# A helical minibinder at the surface of Smar_0527

The starting design was a 72-residue minibinder that lay against the UPF0235 protein Smar_0527, from Thermoprotei, mainly through its second and fourth helices. All structures and binding effects described here came from computation rather than experiment.

Target sequence: MSENNEVINKILKILQESKDGVIIPIYVKPNSDRDALVLEGDELVFYTTEIPEKGRANAALIRFLSKKVGLPHSKIDIIYGARTRSKKILVRDIDTEKLAEKLTEIISSQ

Starting binder sequence: PDFEAVALFLKEKYDADKIDFNEIRQFVRRYAKEEGLSNEQARELIRLILEEIDFDEDQREIIEDLIEEYEQ

Structure prediction before any mutation:
């Protein structure tokens, strides 16, 4: 029916439910010309202008998600891949469907 | 526990690029749980970390928000 239905379905397949919250597998590309969350194929990619030094790209990712999803920083943790580009982000106090809706809105708003 | 010594230890590793802000958040959570810190003690540790470590603006805001976990 709509392109948003295809996007949200892909995001729902990407997200992982856990007892502590919802996990976002995400790939980070630092040193970019913009801060943006993009769905590339079946993969969520976060572009950031920050350099990959002393957690700067990680902080940019947490701030971006906190602002766009509407949750405090304390609800958003990098639980895997702090020093690699492939990361897993735990988001607390939100259900999978609501998070997928928020991520779809972020991706669609460009 | 000697919170100043813990904060200076974390500062040493942070300045040497051996630990980042996210790992410091995880360390604080684990340390507070393992040492049985009260909420007040955990907040004091976080404040000392913020005093000792020169975080960039985004990282500082993230560490400051960690205090909220110990106010409820």
């Amino acid at each position: 029916m709509s392109e948003n239905n295809e996007v949200i379905n892909k995001i729902l397949k990407i997200l992982q439910e856990s007892k502590d919250g919802v996990i976002i597998p995400i790939y980070v590309k630092p040193n970019s010309d913009r801060d943006a969350l993009v769905l590339e194929g079946d993969e969520l990619v976060f572009y950031t202008t920050e350099i990959p030094e002393k957690g700067r790209a990680n902080a940019a990712l947490i701030r971006f998600l906190s602002k766009k999803v509407g949750l405090p920083h304390s609800k958003i943790d990098i639980i895997y891949g702090a020093r690699t580009r492939s990361k897993k982000i735990l988001v607390r106090d939100i259900d999978t469907e609501k998070l997928a809706e928020k991520l779809t809105e972020i991706i669609s708003s460009q | 526990p000697d919170f100043e010594a813990v904060a200076l230890f974390l500062k040493e590793k942070y300045d040497a690029d051996k630990i980042d802000f996210n790992e410091i958040r995880q360390f604080v959570r684990r340390y507070a749980k393992e040492e049985g810190l009260s909420n007040e003690q955990a907040r004091e540790l976080i404040r000392l970390i913020l005093e000792e470590i020169d975080f960039d603006e985004d990282q500082r805001e993230i560490i400051e928000d960690l205090i909220e976990e110990y106010e409820q």

At the centre, binder F21 rested on target G55, N58, A59 and I62, while the binder's own I62 met target A59, I62 and H73. Binder N22, R25, Q26 and R29 lined the target strand from I76 to I78. Around the edges, binder Q59 hydrogen bonded to the backbone of target K54, and binder E23, D56 and D58 formed salt bridges with target R83, R56 and R63, respectively.

## The target's K54 loop and adjoining helix

The first trial swapped Q to N at position 59, in binder helix 4, and predicted affinity fell sharply. Where glutamine had bonded to the backbone of target K54, the variant could not be placed reliably on the target at all. Asparagine carries the same amide on a chain one carbon shorter, so reach may have been the problem. The starting design remained the incumbent, the best design so far.

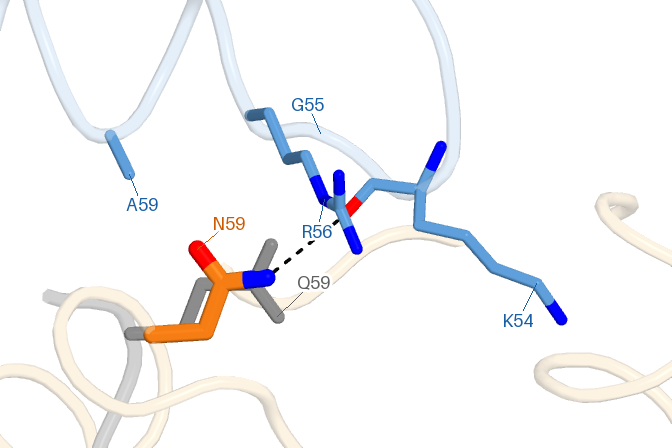
The swap of Q to N at position 59, with the old side chain gray, the new one orange, and target K54, G55, R56 and A59 blue. These views use one predicted model apiece and draw its polar contacts as dashes; some don't hold up in repeat predictions, and the text doesn't count them.

Swapping D to H at position 20, in the loop before binder helix 2, was expected to weaken binding. The aspartate had only grazed the target, whereas histidine lay against target K54, G55 and R83 and hydrogen bonded to R83. The added contact perhaps failed to repay the loss of a negative charge between basic side chains, and aspartate was retained.

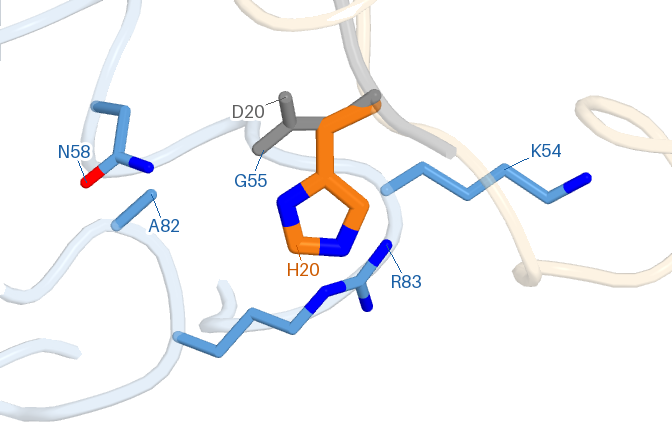
D to H at position 20, with target K54, G55, N58, A82 and R83.

The swap of I to L at position 62, in binder helix 4, was modelled as a much worse binder. Isoleucine had fitted against target A59, I62 and H73, but leucine yielded no dependable complex and was dropped. The two are equal in size and similarly hydrophobic, which suggested that the position of the branch mattered.

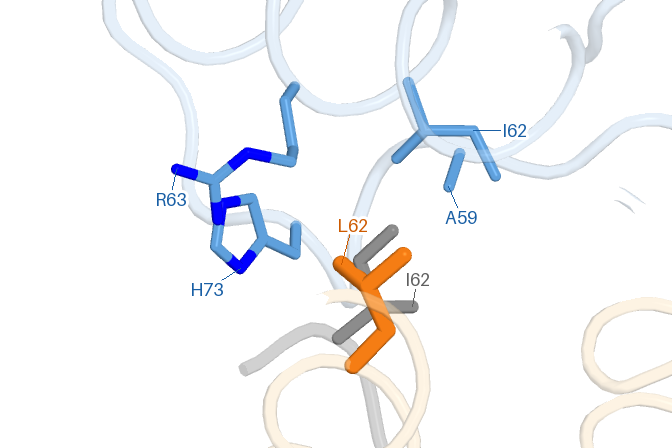
I to L at binder position 62, with target A59, I62, R63 and H73.

With Y to W at position 14, in binder helix 1, predicted affinity went down. Tryptophan kept the tyrosine's packing against target K54 and added a backbone hydrogen bond to it, while binder D20 also settled against that lysine. These gains did not explain the decline, and the incumbent stood.

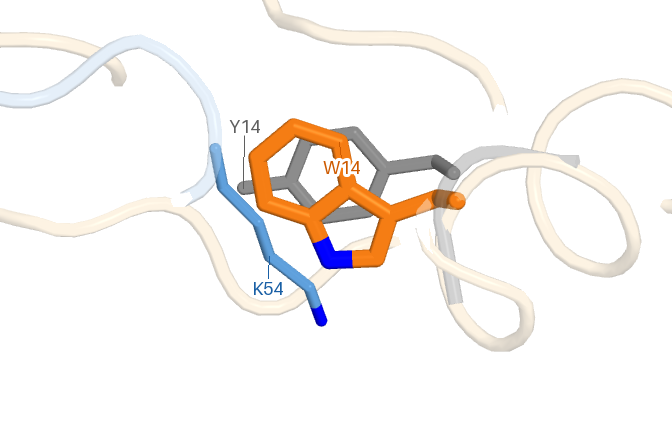
Y to W at position 14, beside target K54.

## The rim and the target's D77 strand

The next trial combined K to L at position 18, in a binder loop, with L to Y at position 66, in helix 4, and the expectation was stronger binding. K18 had made a backbone hydrogen bond to target R83; L18 only brushed that residue, and binder D17 took up such a bond instead. Y66 lightly touched target I62, where leucine had made no lasting contact. Binder D20 and E23 gained packing against target G55 and A82, respectively, although binder R25 lost its bond to the target H73 backbone and binder D56 its salt bridge to target R56.

Removing a positive charge near target R83 may have helped, as may the larger ring at binder position 66, but neither swap was tested alone. Both entered the new incumbent.

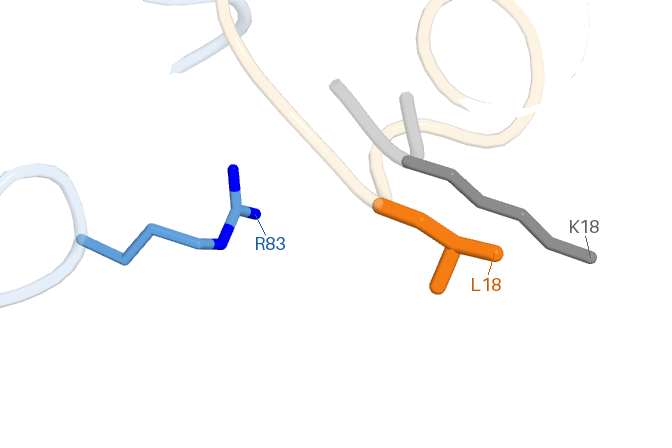
K to L at position 18, beside target R83.

Changing Q to A at position 59 gave what was predicted to be a far poorer binder. Alanine lost the hydrogen bond to the target K54 backbone and made no stable contact of its own. Binder R25 and Q26 also lost contacts with target D77, although the bonds to target H73 and R56 returned. As with asparagine, a side chain too short to reach the loop seemed a likely cause, and glutamine stayed.

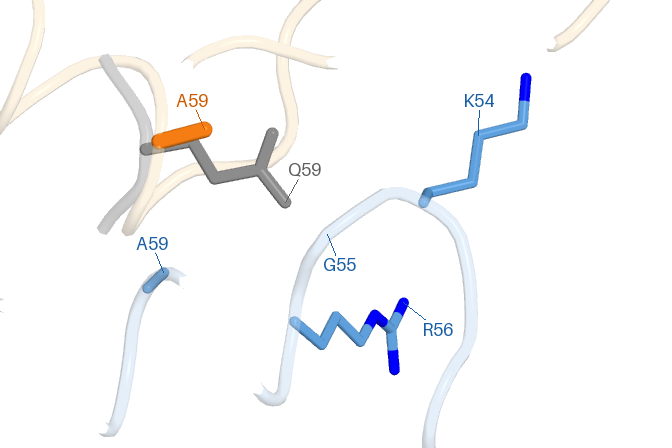
Q to A at position 59, with target K54, G55, R56 and A59.

For E to G at position 12, in binder helix 1, predicted affinity dropped steeply. Neither residue held a contact with the target, yet binder R25 and E68 lost hydrogen bonds to target S74, and R25 no longer lay against target D77. Glycine tends to destabilize helices, so the effect may have passed through the binder's fold. The swap was discarded.

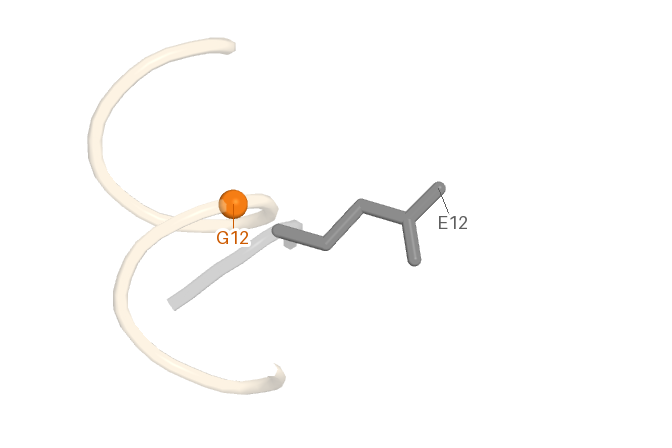
E to G at position 12, with no target residue near enough to be drawn.

Swapping R to D at position 29, in binder helix 2, was expected to weaken binding greatly. Arginine had formed a salt bridge with target D77, despite lying near the positive target R92. With aspartate, no credible bound arrangement emerged, plausibly because attraction to D77 had become repulsion. The incumbent kept its arginine.

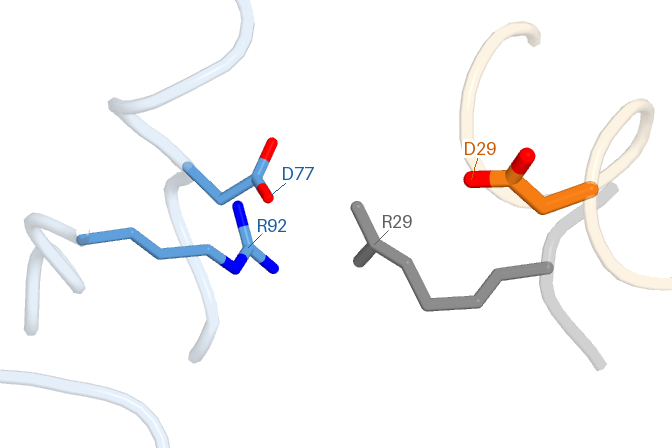
R to D at position 29, with target D77 and R92.

## Around target N58 and R83

The swap of N to S at position 22, in binder helix 2, was modelled as a much better binder and was carried forward. Asparagine had touched target I78 and bonded to its backbone, whereas serine packed against and hydrogen bonded to target N58. Binder D20 gave up its own bond to N58 and gained packing on target K54, a bond to the G55 backbone and a salt bridge with R83. The smaller side chain may have let this region settle more favorably, outweighing the contacts lost between binder E23 and target A82 and between binder Q26 and target I78.

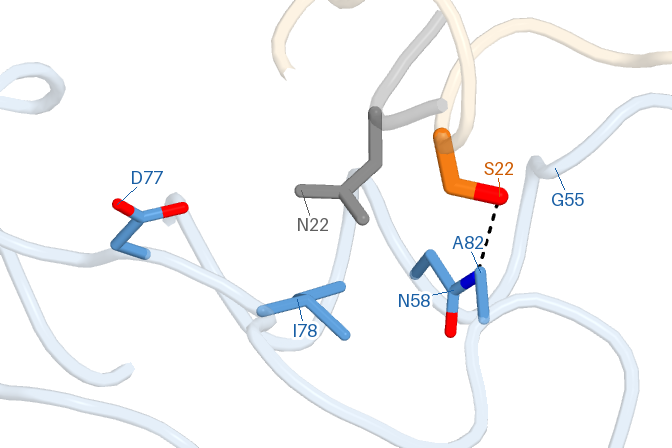
N to S at position 22, with target G55, N58, D77, I78 and A82.

With D to Q at position 17, in the binder loop, predicted affinity went up, and this variant became the incumbent. The aspartate's backbone hydrogen bond to target R83 gave way to a glancing contact, while the salt bridge between binder D56 and target R56 returned. That distant pairing may have contributed, since the local contacts offered no explanation.

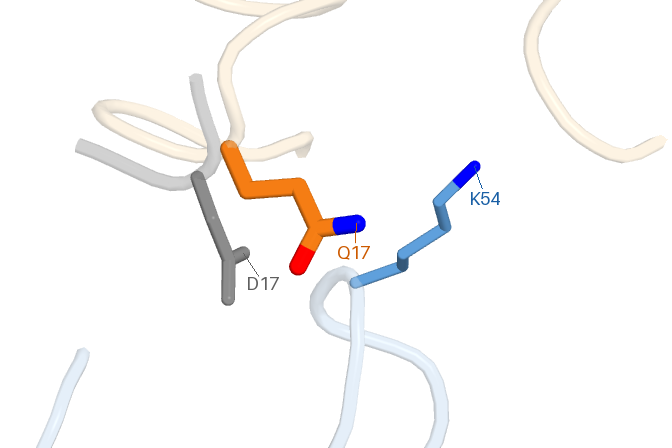
D to Q at position 17, beside target K54.

Exchanging E to R at position 23, in binder helix 2, was computed to weaken binding severely. Glutamate had lain along target R83 and formed a salt bridge with it. Arginine would have set like charges together, which probably explained why no reliable complex was found. The swap was not kept.

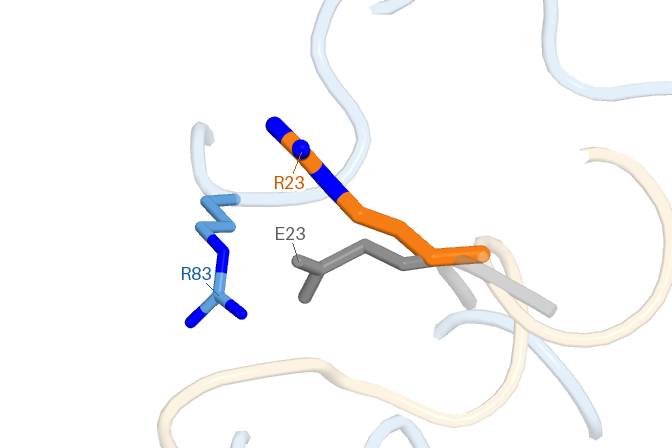
E to R at position 23, beside target R83.

## Binder helix 4 and the flanking polar contacts

Swapping Q to E at position 59 produced a far worse binder by prediction. The bond to the target K54 backbone vanished, leaving only slight contact with K54 and G55. Binder S22 also lost its bond to target N58, which binder D20 took back. Glutamate matches glutamine in length but, when charged, cannot donate a hydrogen bond, so the site appeared to need the amide as well as the reach. The incumbent was unchanged.

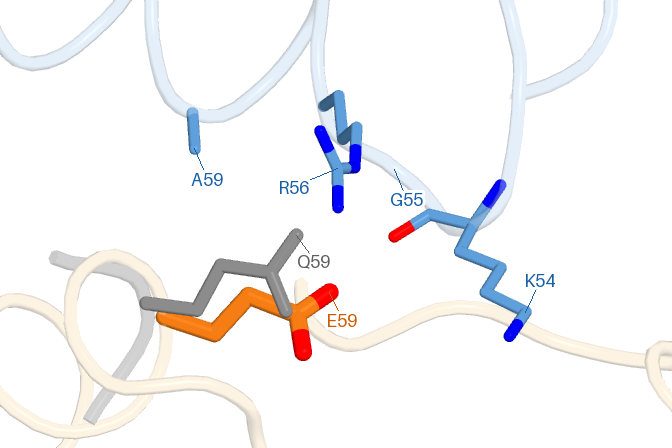
Q to E at position 59, with target K54, G55, R56 and A59.

For I to W at binder position 62, predicted affinity fell heavily. Isoleucine had nestled among target A59, I62, R63 and H73, whereas the tryptophan variant had no trustworthy placement and was set aside. Taken with the leucine trial, this suggested a closely fitted site that tolerated neither extra bulk nor altered branching.

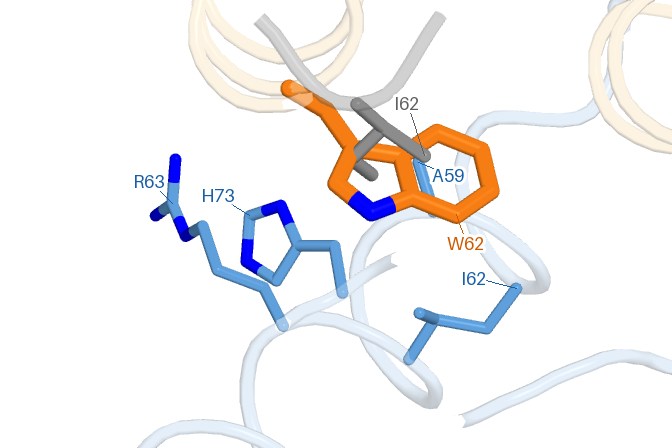
I to W at binder position 62, with target A59, I62, R63 and H73.

The swap of Y to W at position 66 was expected to weaken binding. Tyrosine had skimmed target I62 and S74, and tryptophan skimmed only S74. Farther away, binder S22 lost its bond to target N58, and binder D20 withdrew from target K54 and G55. The bulkier ring may have shifted the binder's seating, although its own contacts did not show how. Tyrosine stayed.

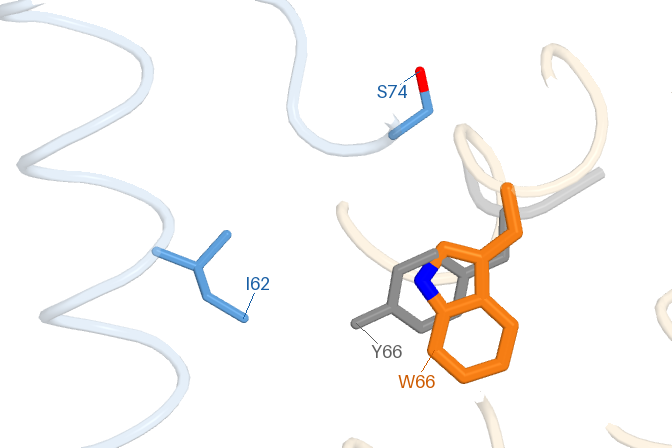
Y to W at position 66, with target I62 and S74.

Another trial paired R to N at position 25, in binder helix 2, with D to Q at position 65, in helix 4, and was modelled as a much poorer binder. R25 had bonded to the backbones of target S74 and I76 and formed a salt bridge with target D77; asparagine offered only packing and a hydrogen bond to D77. Q65 preserved the aspartate's contacts with target H73 and added a bond to its backbone. Binder E23 also lost its salt bridge to target R83. Losing the arginine seemed the likelier cause, but the swaps were not separated, and neither was kept.

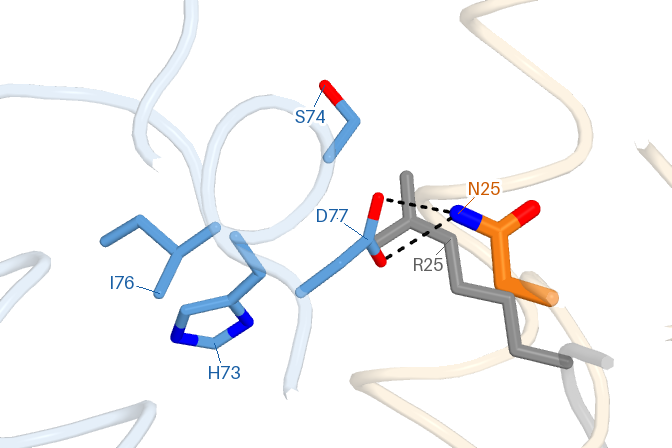
R to N at position 25, with target H73, S74, I76 and D77.

With D to N at position 56, in the loop before binder helix 4, predicted affinity declined sharply. The salt bridge with target R56 dwindled to a faint contact, and binder F21 and I62 lost packing against target N58 and R63, respectively. Because the shape hardly changed, charge was the probable factor. The bridge alone may not account for it, since an earlier incumbent had advanced while losing that contact. Aspartate was retained.

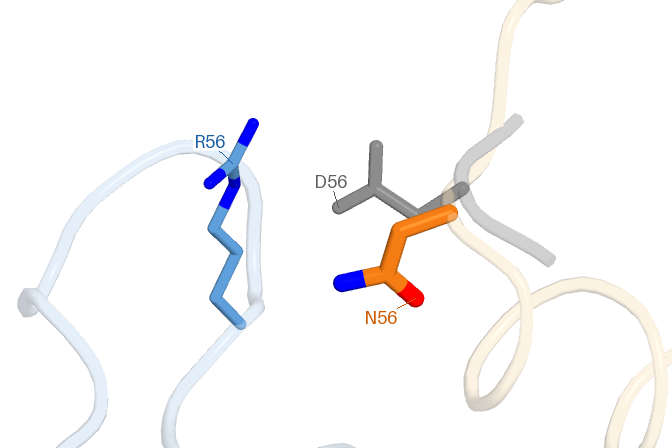
D to N at position 56, beside target R56.

## The interface as a whole

The best design carried D to Q at position 17, K to L at position 18, N to S at position 22 and L to Y at position 66. It was predicted to bind far better than the starting design, and its interface was modelled with confidence.

Final binder sequence: PDFEAVALFLKEKYDAQLIDFSEIRQFVRRYAKEEGLSNEQARELIRLILEEIDFDEDQREIIEDYIEEYEQ

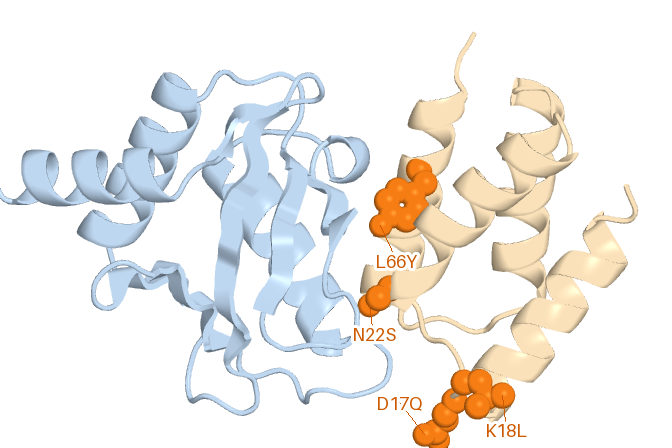
The final complex, with the target pale blue, the binder pale orange and the side chains that differ from the start shown as orange spheres.

The predictions favored a closely fitted hydrophobic centre surrounded by matched polar groups. On the binder, that meant isoleucine at position 62 alongside F21, which was never varied, and glutamine at position 59 to reach the target K54 backbone. A small hydroxyl side chain at position 22, facing target N58, gave the largest predicted gain. Acidic residues were preferred at binder positions 20 and 23, near target K54 and R83, and at position 56, opposite target R56. Facing target D77, arginine was favored at binder position 29 and probably at 25. Binder Q17 was favored for less clear reasons, and L18 and Y66 were supported as a pair.

The predictions argued against reversing or neutralizing those charges, shortening or charging binder Q59, reshaping binder I62, placing glycine at position 12 in the first helix, and introducing tryptophan at positions 14, 62 or 66.